# Fitting a nanobody to a DUF3227 protein

A protein surface built from helices poses a chemical problem: nonpolar side chains, charges and backbone groups lie close together, and a binder must make up for the water it displaces from each. Here the target is a DUF3227 domain-containing protein from Candidatus Bathyarchaeota archaeon, and the binder is a 123-residue nanobody.

Target sequence: MREIEVLKIMSQNILETLEMYASRDRQLFVKVVRRGLNETLGSAAAETLIYYLGGNEALHDPSIIVDKFRAVLGIGADTIFKHIIREMEKLKIIHFDE

Starting nanobody: EVQLVESGGGLVQPGGSLRLSCAASGFSFSEYNMSWVRQAPGKGLEWIGTILEIGIPFYNPSLKSLVTISRDNSKNTLYLQMNSLRAEDTATYYCAAFRLVRGGGHSYVPYYWGQGTTVTVSS

This is the structural model for those sequences.
């Protein structure tokens, strides 16, 4: 039960967080997701992952991102999501200060 | 019967290197994505990396410079090379196997898990 239970709990929080950012600014959300993938995985690996997701269109929908990243990366998807969310929070903090 | 058996764990000094193996049987290894995951005492699971059936690896960004994952489909074996080991790398290391299920509206994370091999980094 370790992996499935952990993924379920993290998925509930992660999806809600990604939906919040996407609803605020979809275009910025997609840019930050793509940049976060490039910065964490490197551009070659990030493009390979995006290909397995179904291409750039998949990046517009947080529910597809969560489902498909997990299908490709397993438990590692949530690790990547945490890094992407951290980058989004940095940008949010910067915007507030400006 | 599906089996994943990790080996290569043991006691290693800080700064050392270690190569772990995961021997697979009972399924078509070359069709599966493989992951390494670890669990330090009293901590949750930490993803190390995933290598696709086609051999492309993805790594936890925090560990990317310290680990290398590879696979040898002719031997049904997954490998984890770890370098510059530290006390915080003390953990039980597990391999897992899964494949992308195409079709339908949902993707699955089906998993076979090994029993783990213990690595202790201590002076």
């Amino acid at each position: 039960m370790r992996e499935i239970e952990v993924l379920k709990i993290m998925s509930q929080n992660i999806l809600e967080t990604l939906e919040m950012y996407a609803s605020r600014d979809r275009q910025l959300f997609v840019k930050v997701v793509r940049r976060g993938l490039n910065e964490t995985l490197g551009s070659a690996a990030a493009e390979t992952l995006i290909y397995y997701l179904g291409g750039n269109e998949a990046l517009h929908d947080p529910s597809i991102i969560v489902d498909k990243f997990r299908a490709v990366l397993g438990i590692g998807a949530d690790t990547i999501f945490k890094h992407i969310i951290r980058e989004m929070e940095k940008l949010k903090i910067i915007h507030f200060d400006e | 019967e599906v089996q994943l058996v990790e080996s290569g764990g043991g006691l290693v000094q800080p700064g050392g290197s270690l190569r772990l193996s995961c021997a697979a049987s009972g399924f078509s290894f070359s069709e599966y994505n493989m992951s390494w995951v670890r669990q330090a005492p009293g901590k949750g699971l930490e993803w190390i990396g995933t290598i696709l059936e086609i051999g492309i690896p993805f790594y936890n960004p925090s560990l990317k410079s310290l680990v290398t994952i590879s696979r040898d489909n002719s031997k049904n074996t997954l490998y984890l090379q770890m370098n510059s080991l530290r006390a915080e790398d003390t953990a039980t290391y597990y391999c897992a196997a899964f494949r992308l299920v195409r079709g339908g509206g949902h993707s699955y994370v089906p998993y076979y898990w090994g029993q783990g091999t213990t690595v202790t980094v201590s002076s």

All structures and binding outcomes here are computed, and would need testing at the bench. Numbering is sequential along each chain rather than following an antibody scheme. Target residues are marked as such, and all others belong to the binder. Each variant is made from the current lead, the best design so far, and compared with it.

## CDR3 and the target's 70–75 segment

Q: F98 in CDR3 rests against target V72, L73 and G74. Is the F98R variant predicted to bind worse than the starting design?

A: No, it ranks better and becomes the current lead. R98 lies against target A71, and E53 gains a hydrogen bond to target Y52, while T50, I54 and L100 lose contacts. The new bond may help outweigh the lost packing.

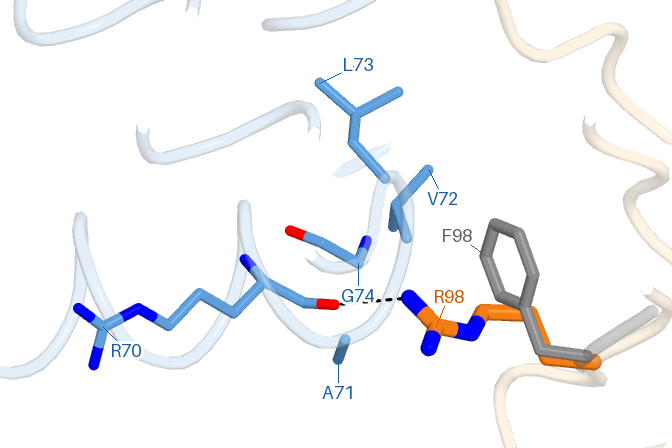
F98R beside target R70 to G74, with the old side chain gray, the new one orange and target residues blue. Each close-up shows one of several predicted models, with close polar atoms joined by dashes; only those that persist from model to model count as bonds in the text.

Q: R98 touches target A71, H106 touches target K68 and A71, and F29 in CDR1 has no steady contact. How would a binder carrying F29L, R98I and H106Y fare?

A: Likely worse than the current lead. The pose shifts, I98 meets target L73 and G74, and the backbone of Y106 hydrogen-bonds to target R70. N33, T50 and I54 gain contacts too. Losing arginine may be the cost, but the three mutations cannot be separated.

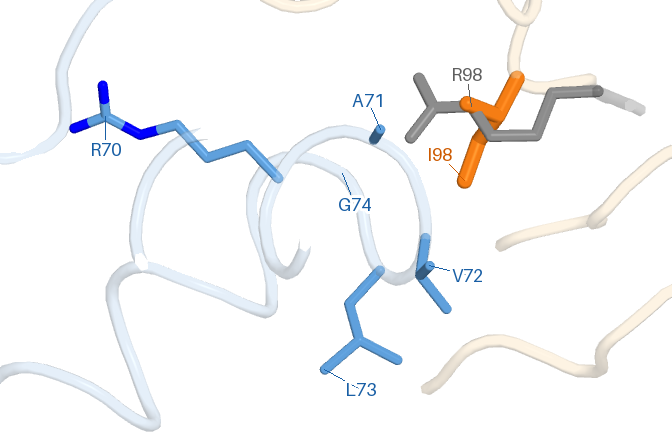
R98I beside target R70 to G74.

Q: R98P alone replaces the arginine lying against target A71. Would dropping it from the panel mean missing a better binder?

A: No, predicted binding declines. Proline only grazes target A71 and V72, and the binder shifts, bringing L100, V109 and Y111 into contact. Its short, rigid ring may reshape the loop, and it lacks arginine's reach and charge.

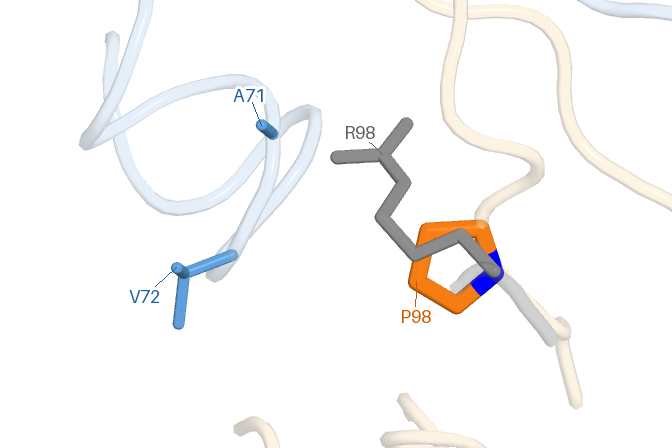
R98P near target A71 and V72, with the old binder laid onto the new pose.

## CDR2 and the target's 41–52 segment

Q: E53 in CDR2 both leans on target Y52 and hydrogen-bonds to it. Is the E53D variant a worse binder than the current lead?

A: Yes, it is predicted to be worse. D53 hardly reaches target Y52, and framework residues W47 and P61 lose contact with target I80 and H83, respectively. Aspartate keeps the charge but is one carbon shorter, which seems to matter in this setting.

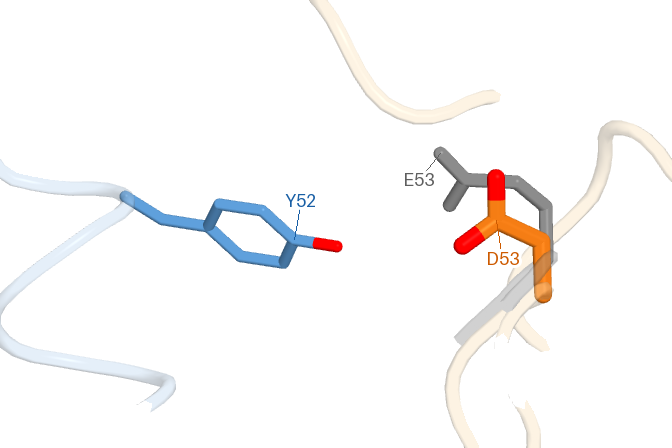
E53D beside target Y52.

Q: In CDR2, T50 touches target L73 and F58 sits against target A45, L49 and L73, while Y108 in CDR3 brushes target R70 and A71. What would T50Y, F58K and Y108E do together?

A: Binding is expected to be far worse. No reliable pose emerges, so the new contacts are unknown. Lysine would bring a charge into a nonpolar patch and tyrosine might crowd position 50, but neither effect is isolated.

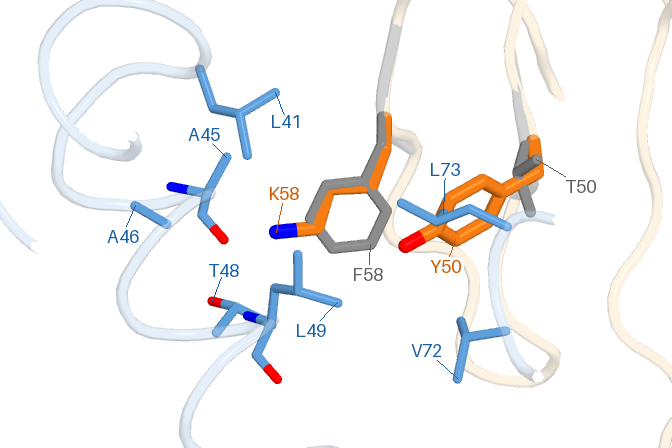
F58K and T50Y laid onto the earlier pose, with target L41, A45, A46, T48, L49, V72 and L73.

Q: F58N changes only the ring that covers target A45, L49 and L73. Would skipping it mean overlooking a better binder?

A: No, predicted binding falls sharply, and the nanobody cannot be placed with confidence. Small, polar asparagine is probably a poor cover for these hydrocarbon side chains, suggesting that position 58 anchors the interface.

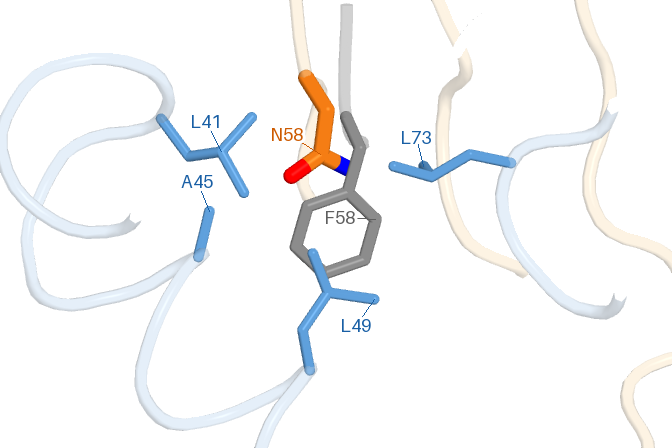
F58N with target L41, A45, L49 and L73.

Q: T50 touches target L73, L100 touches target Y52, and Y108 skims target R70 and A71. Is a variant with T50V, L100V and Y108D worse than the current lead?

A: No, it is predicted to be about equivalent, and the lead stays. V50 keeps the contact with target L73, probably because valine resembles threonine in shape. V100 and D108 have no steady partners, but new contacts from L52, I54 and Y111 may compensate.

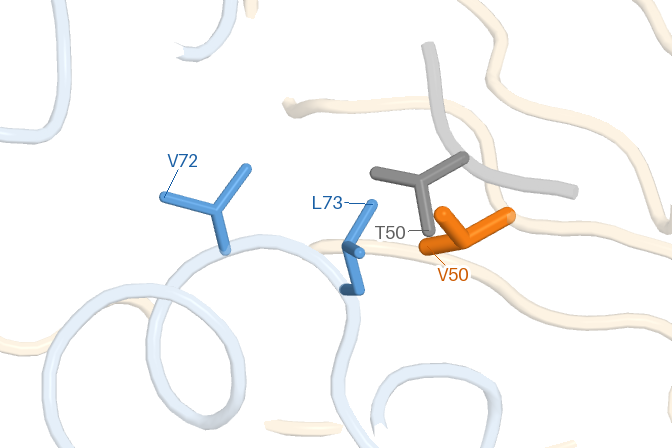
T50V beside target V72 and L73.

Q: Were the binder to carry F58L, replacing the ring against target A45, L49 and L73, how would it fare?

A: Likely on par with the current lead, which is retained. Leucine reaches the same three residues, and H106 gains a hydrogen bond to target D67. Nonpolar bulk appears sufficient here, even without an aromatic ring.

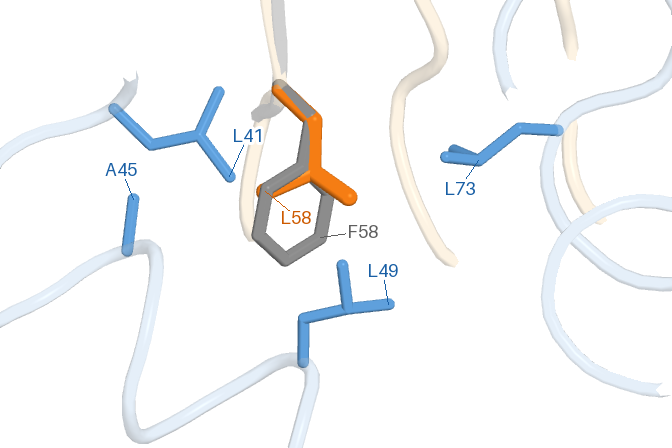
F58L with target L41, A45, L49 and L73.

Q: E53 hydrogen-bonds to target Y52, F58 covers the nonpolar patch, and R102 in CDR3 has no steady partner. Would omitting the variant with E53D, F58D and R102Y cost us a better binder?

A: No, its computed binding is far worse, with no dependable pose. Burying aspartate's charge at 58 is a plausible cause, consistent with F58N, although E53D also hurts on its own.

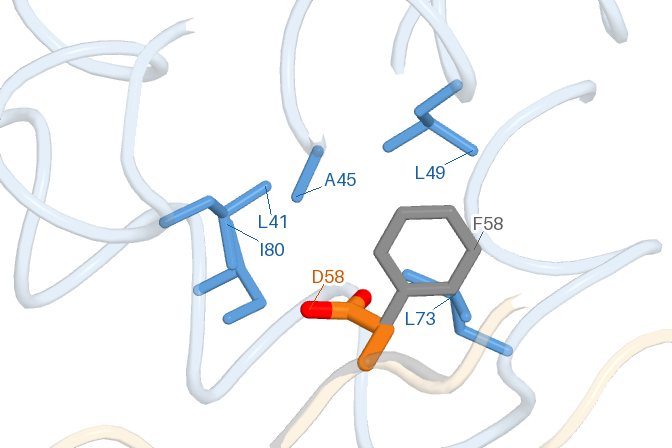
F58D laid onto the earlier pose, with target L41, A45, L49, L73 and I80.

## Across the CDR2 and CDR3 face

Q: R98 rests on target A71. Is the R98W variant worse at binding than the current lead?

A: Yes, the prediction is worse. Tryptophan spreads over target A71, V72, L73 and G74, and T50 and I54 regain contacts, but E53 loses its hydrogen bond to target Y52. This resembles the original F98 arrangement and suggests that broader packing here cannot replace what arginine offers.

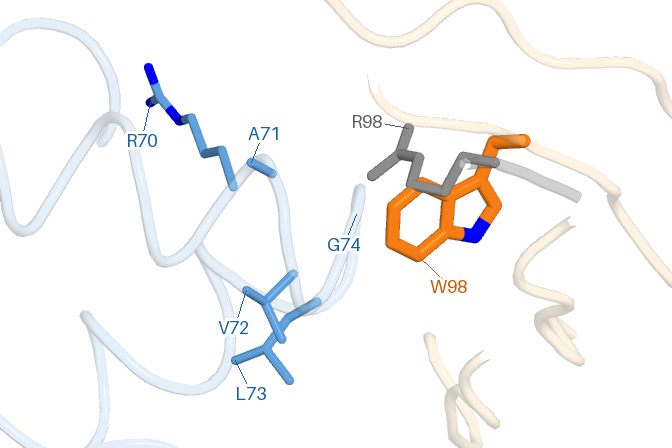
R98W beside target R70 to G74.

Q: E53 bonds to and leans on target Y52, F58 meets target A45, L49 and L73, and S107 in CDR3 has no steady contact. How would the binder fare with E53D, F58Y and S107Y?

A: Likely better, and all three mutations pass into the current lead. Y58 nestles against target L41, A45 and L49 and hydrogen-bonds to the backbone of the latter two. D53 bonds to target Y52, while Y107 finds no steady partner. R98 gains contact with target G74, and K64 loses its backbone bond to target L41. Tyrosine at 58 plausibly helps by adding a hydroxyl while keeping the ring, but no variant isolates it. Notice that E53D, unfavorable alone, is accommodated in this company.

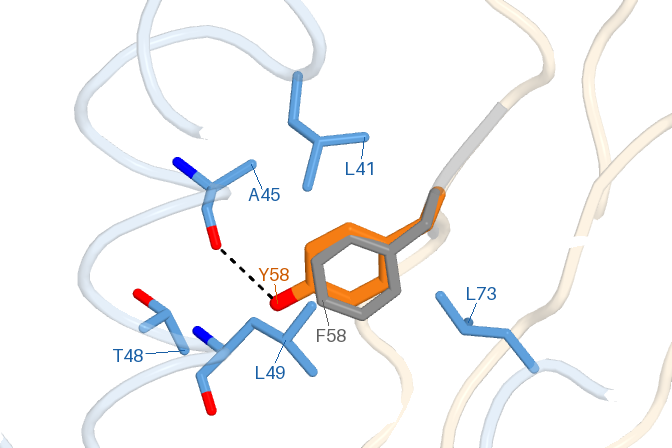
F58Y with target L41, A45, T48, L49 and L73.

Q: D53 now bonds to target Y52, Y58 engages target L41, A45 and L49, and Y59 grazes target L41. Would setting aside the variant with D53W, Y58F and Y59L mean missing a better binder?

A: No, modelled binding is far worse and the pose is uncertain. The mutations remove the hydrogen-bonding groups used at 53 and 58. Since earlier leads tolerate F58, the bulky W53 or the change at 59 may contribute to so large a drop.

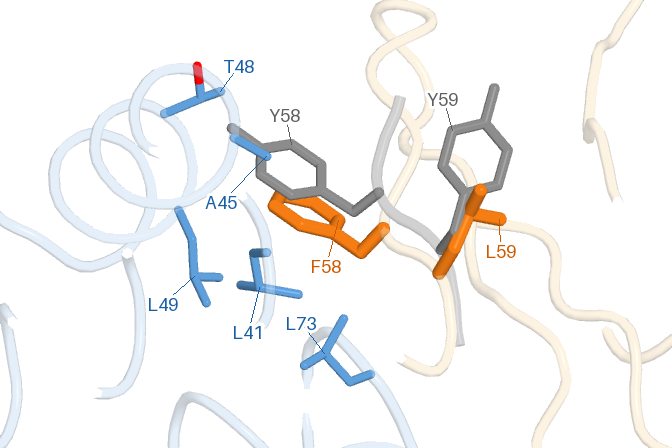
Y58F and Y59L with target L41, A45, T48, L49 and L73.

Q: R99 in CDR3 makes only glancing contact with target A71. Is the R99K variant a worse binder?

A: No, it is computed to be about the same and is not carried forward. Lysine has no steady contact, and keeping the charge at a peripheral position probably changes little.

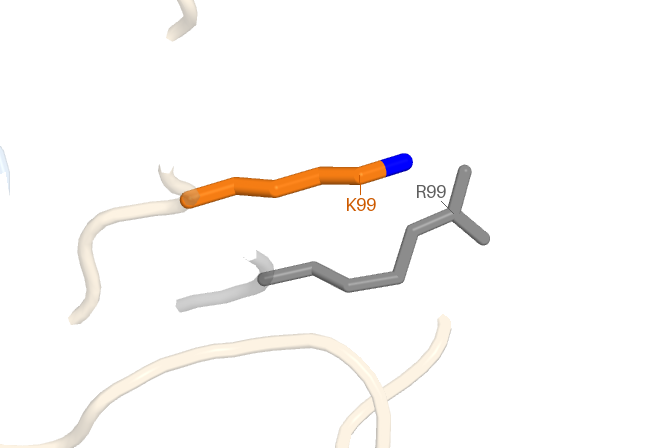
R99K, with no target residue close enough to draw.

Q: P57 in CDR2 has no steady contact, Y58 engages target L41, A45 and L49, and H106 hydrogen-bonds to target D67. How would P57T, Y58D and H106S fare together?

A: Likely far worse than the current lead, with no trustworthy pose. A charge at 58 again accompanies a large decline, although losing proline's rigidity or histidine's bond could add to it.

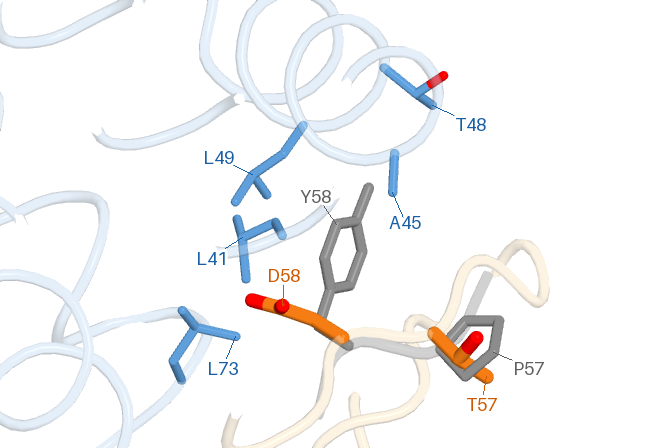
Y58D and P57T laid onto the earlier pose, with target L41, A45, T48, L49 and L73.

## Along CDR3 and its neighbors

Q: Y111 has no steady contact in the current lead. Would leaving out Y111S mean losing a better binder?

A: No, it is predicted to bind about equally well, so Y111 stays. Serine also finds no steady partner, suggesting that this lead depends little on the ring.

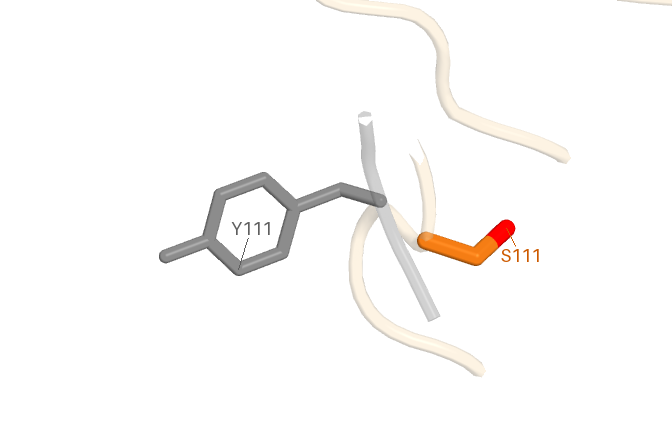
Y111S, with no target residue near enough to show.

Q: L100 only brushes target L53, A71 and V72. Is the L100F variant worse than the current lead?

A: No, it is predicted to bind better and becomes the lead. Phenylalanine packs against all three residues and also target Y52. Its larger, flat ring probably fills nonpolar space that leucine leaves open.

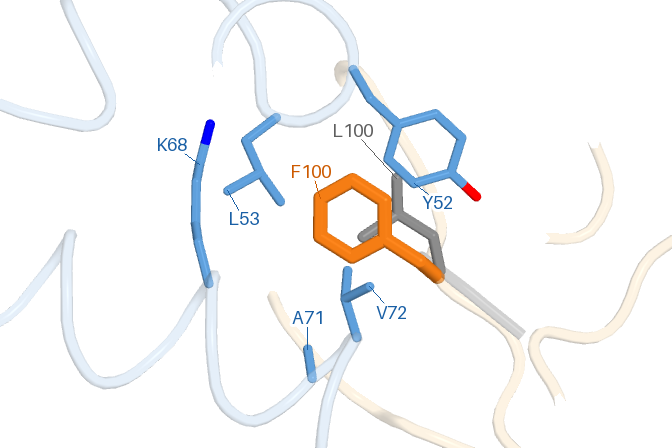
L100F with target Y52, L53, K68, A71 and V72.

Q: T50 touches target L73, R98 now forms a salt bridge with target E3 and touches target G74, and Y107 skims target D67 and A71. Were the binder to carry T50A, R98L and Y107N, how would it fare?

A: Likely far worse, so the lead stands. No reliable pose is found. Leucine cannot form the salt bridge and alanine offers less packing surface, but each mutation's share is unknown.

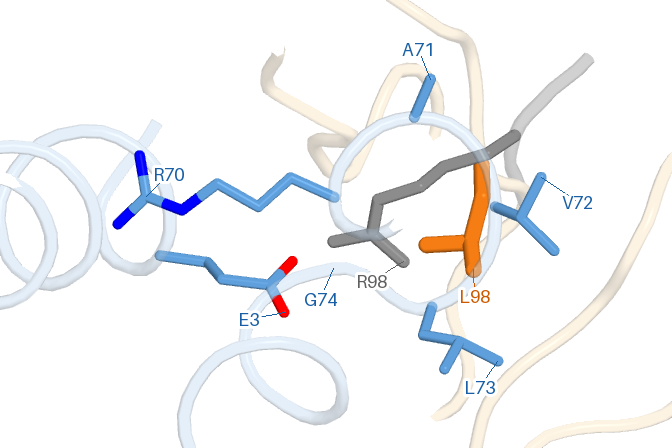
R98L laid onto the earlier pose, with target E3 and R70 to G74.

## The whole interface

The best design carries E53D, F58Y, F98R, L100F and S107Y. It is predicted to bind far better than the start, with a confidently modelled interface.

Final nanobody: EVQLVESGGGLVQPGGSLRLSCAASGFSFSEYNMSWVRQAPGKGLEWIGTILDIGIPYYNPSLKSLVTISRDNSKNTLYLQMNSLRAEDTATYYCAARRFVRGGGHYYVPYYWGQGTTVTVSS

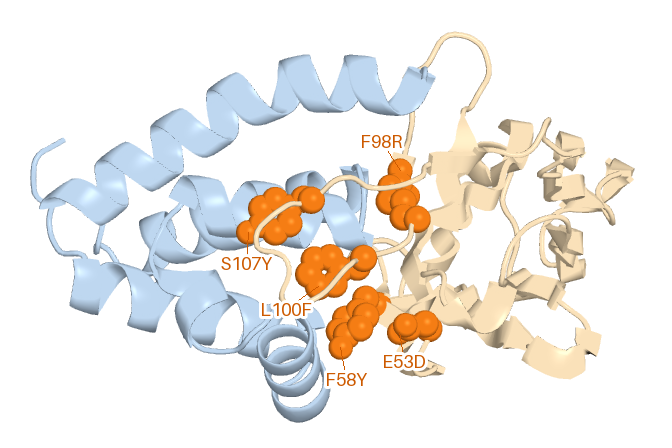
The final complex, with the target pale blue, the binder pale orange and side chains that differ from the start as orange spheres.

The predictions favor a substantial, largely nonpolar side chain at binder position 58, against target A45 and L49. Leucine and phenylalanine are comparable, and the best design's tyrosine adds backbone hydrogen bonds. At 100 they favor phenylalanine, spanning target Y52, L53, A71 and V72. At 98 they favor arginine, which pairs with target E3 in the final model. An acidic residue at 53 hydrogen-bonds to target Y52, with the suitable length apparently depending on the other mutations.

Around these positions, a small branched residue at 50 meets target L73, and framework W47, never varied, covers target I75, G76, T79 and I80. Positions 99 and 111 tolerate the substitutions tried.

Above all, the predictions argue against a small polar or charged residue at 58. They also disfavor trading R98 for proline or a bulky hydrophobic residue, even one that touches more of the target.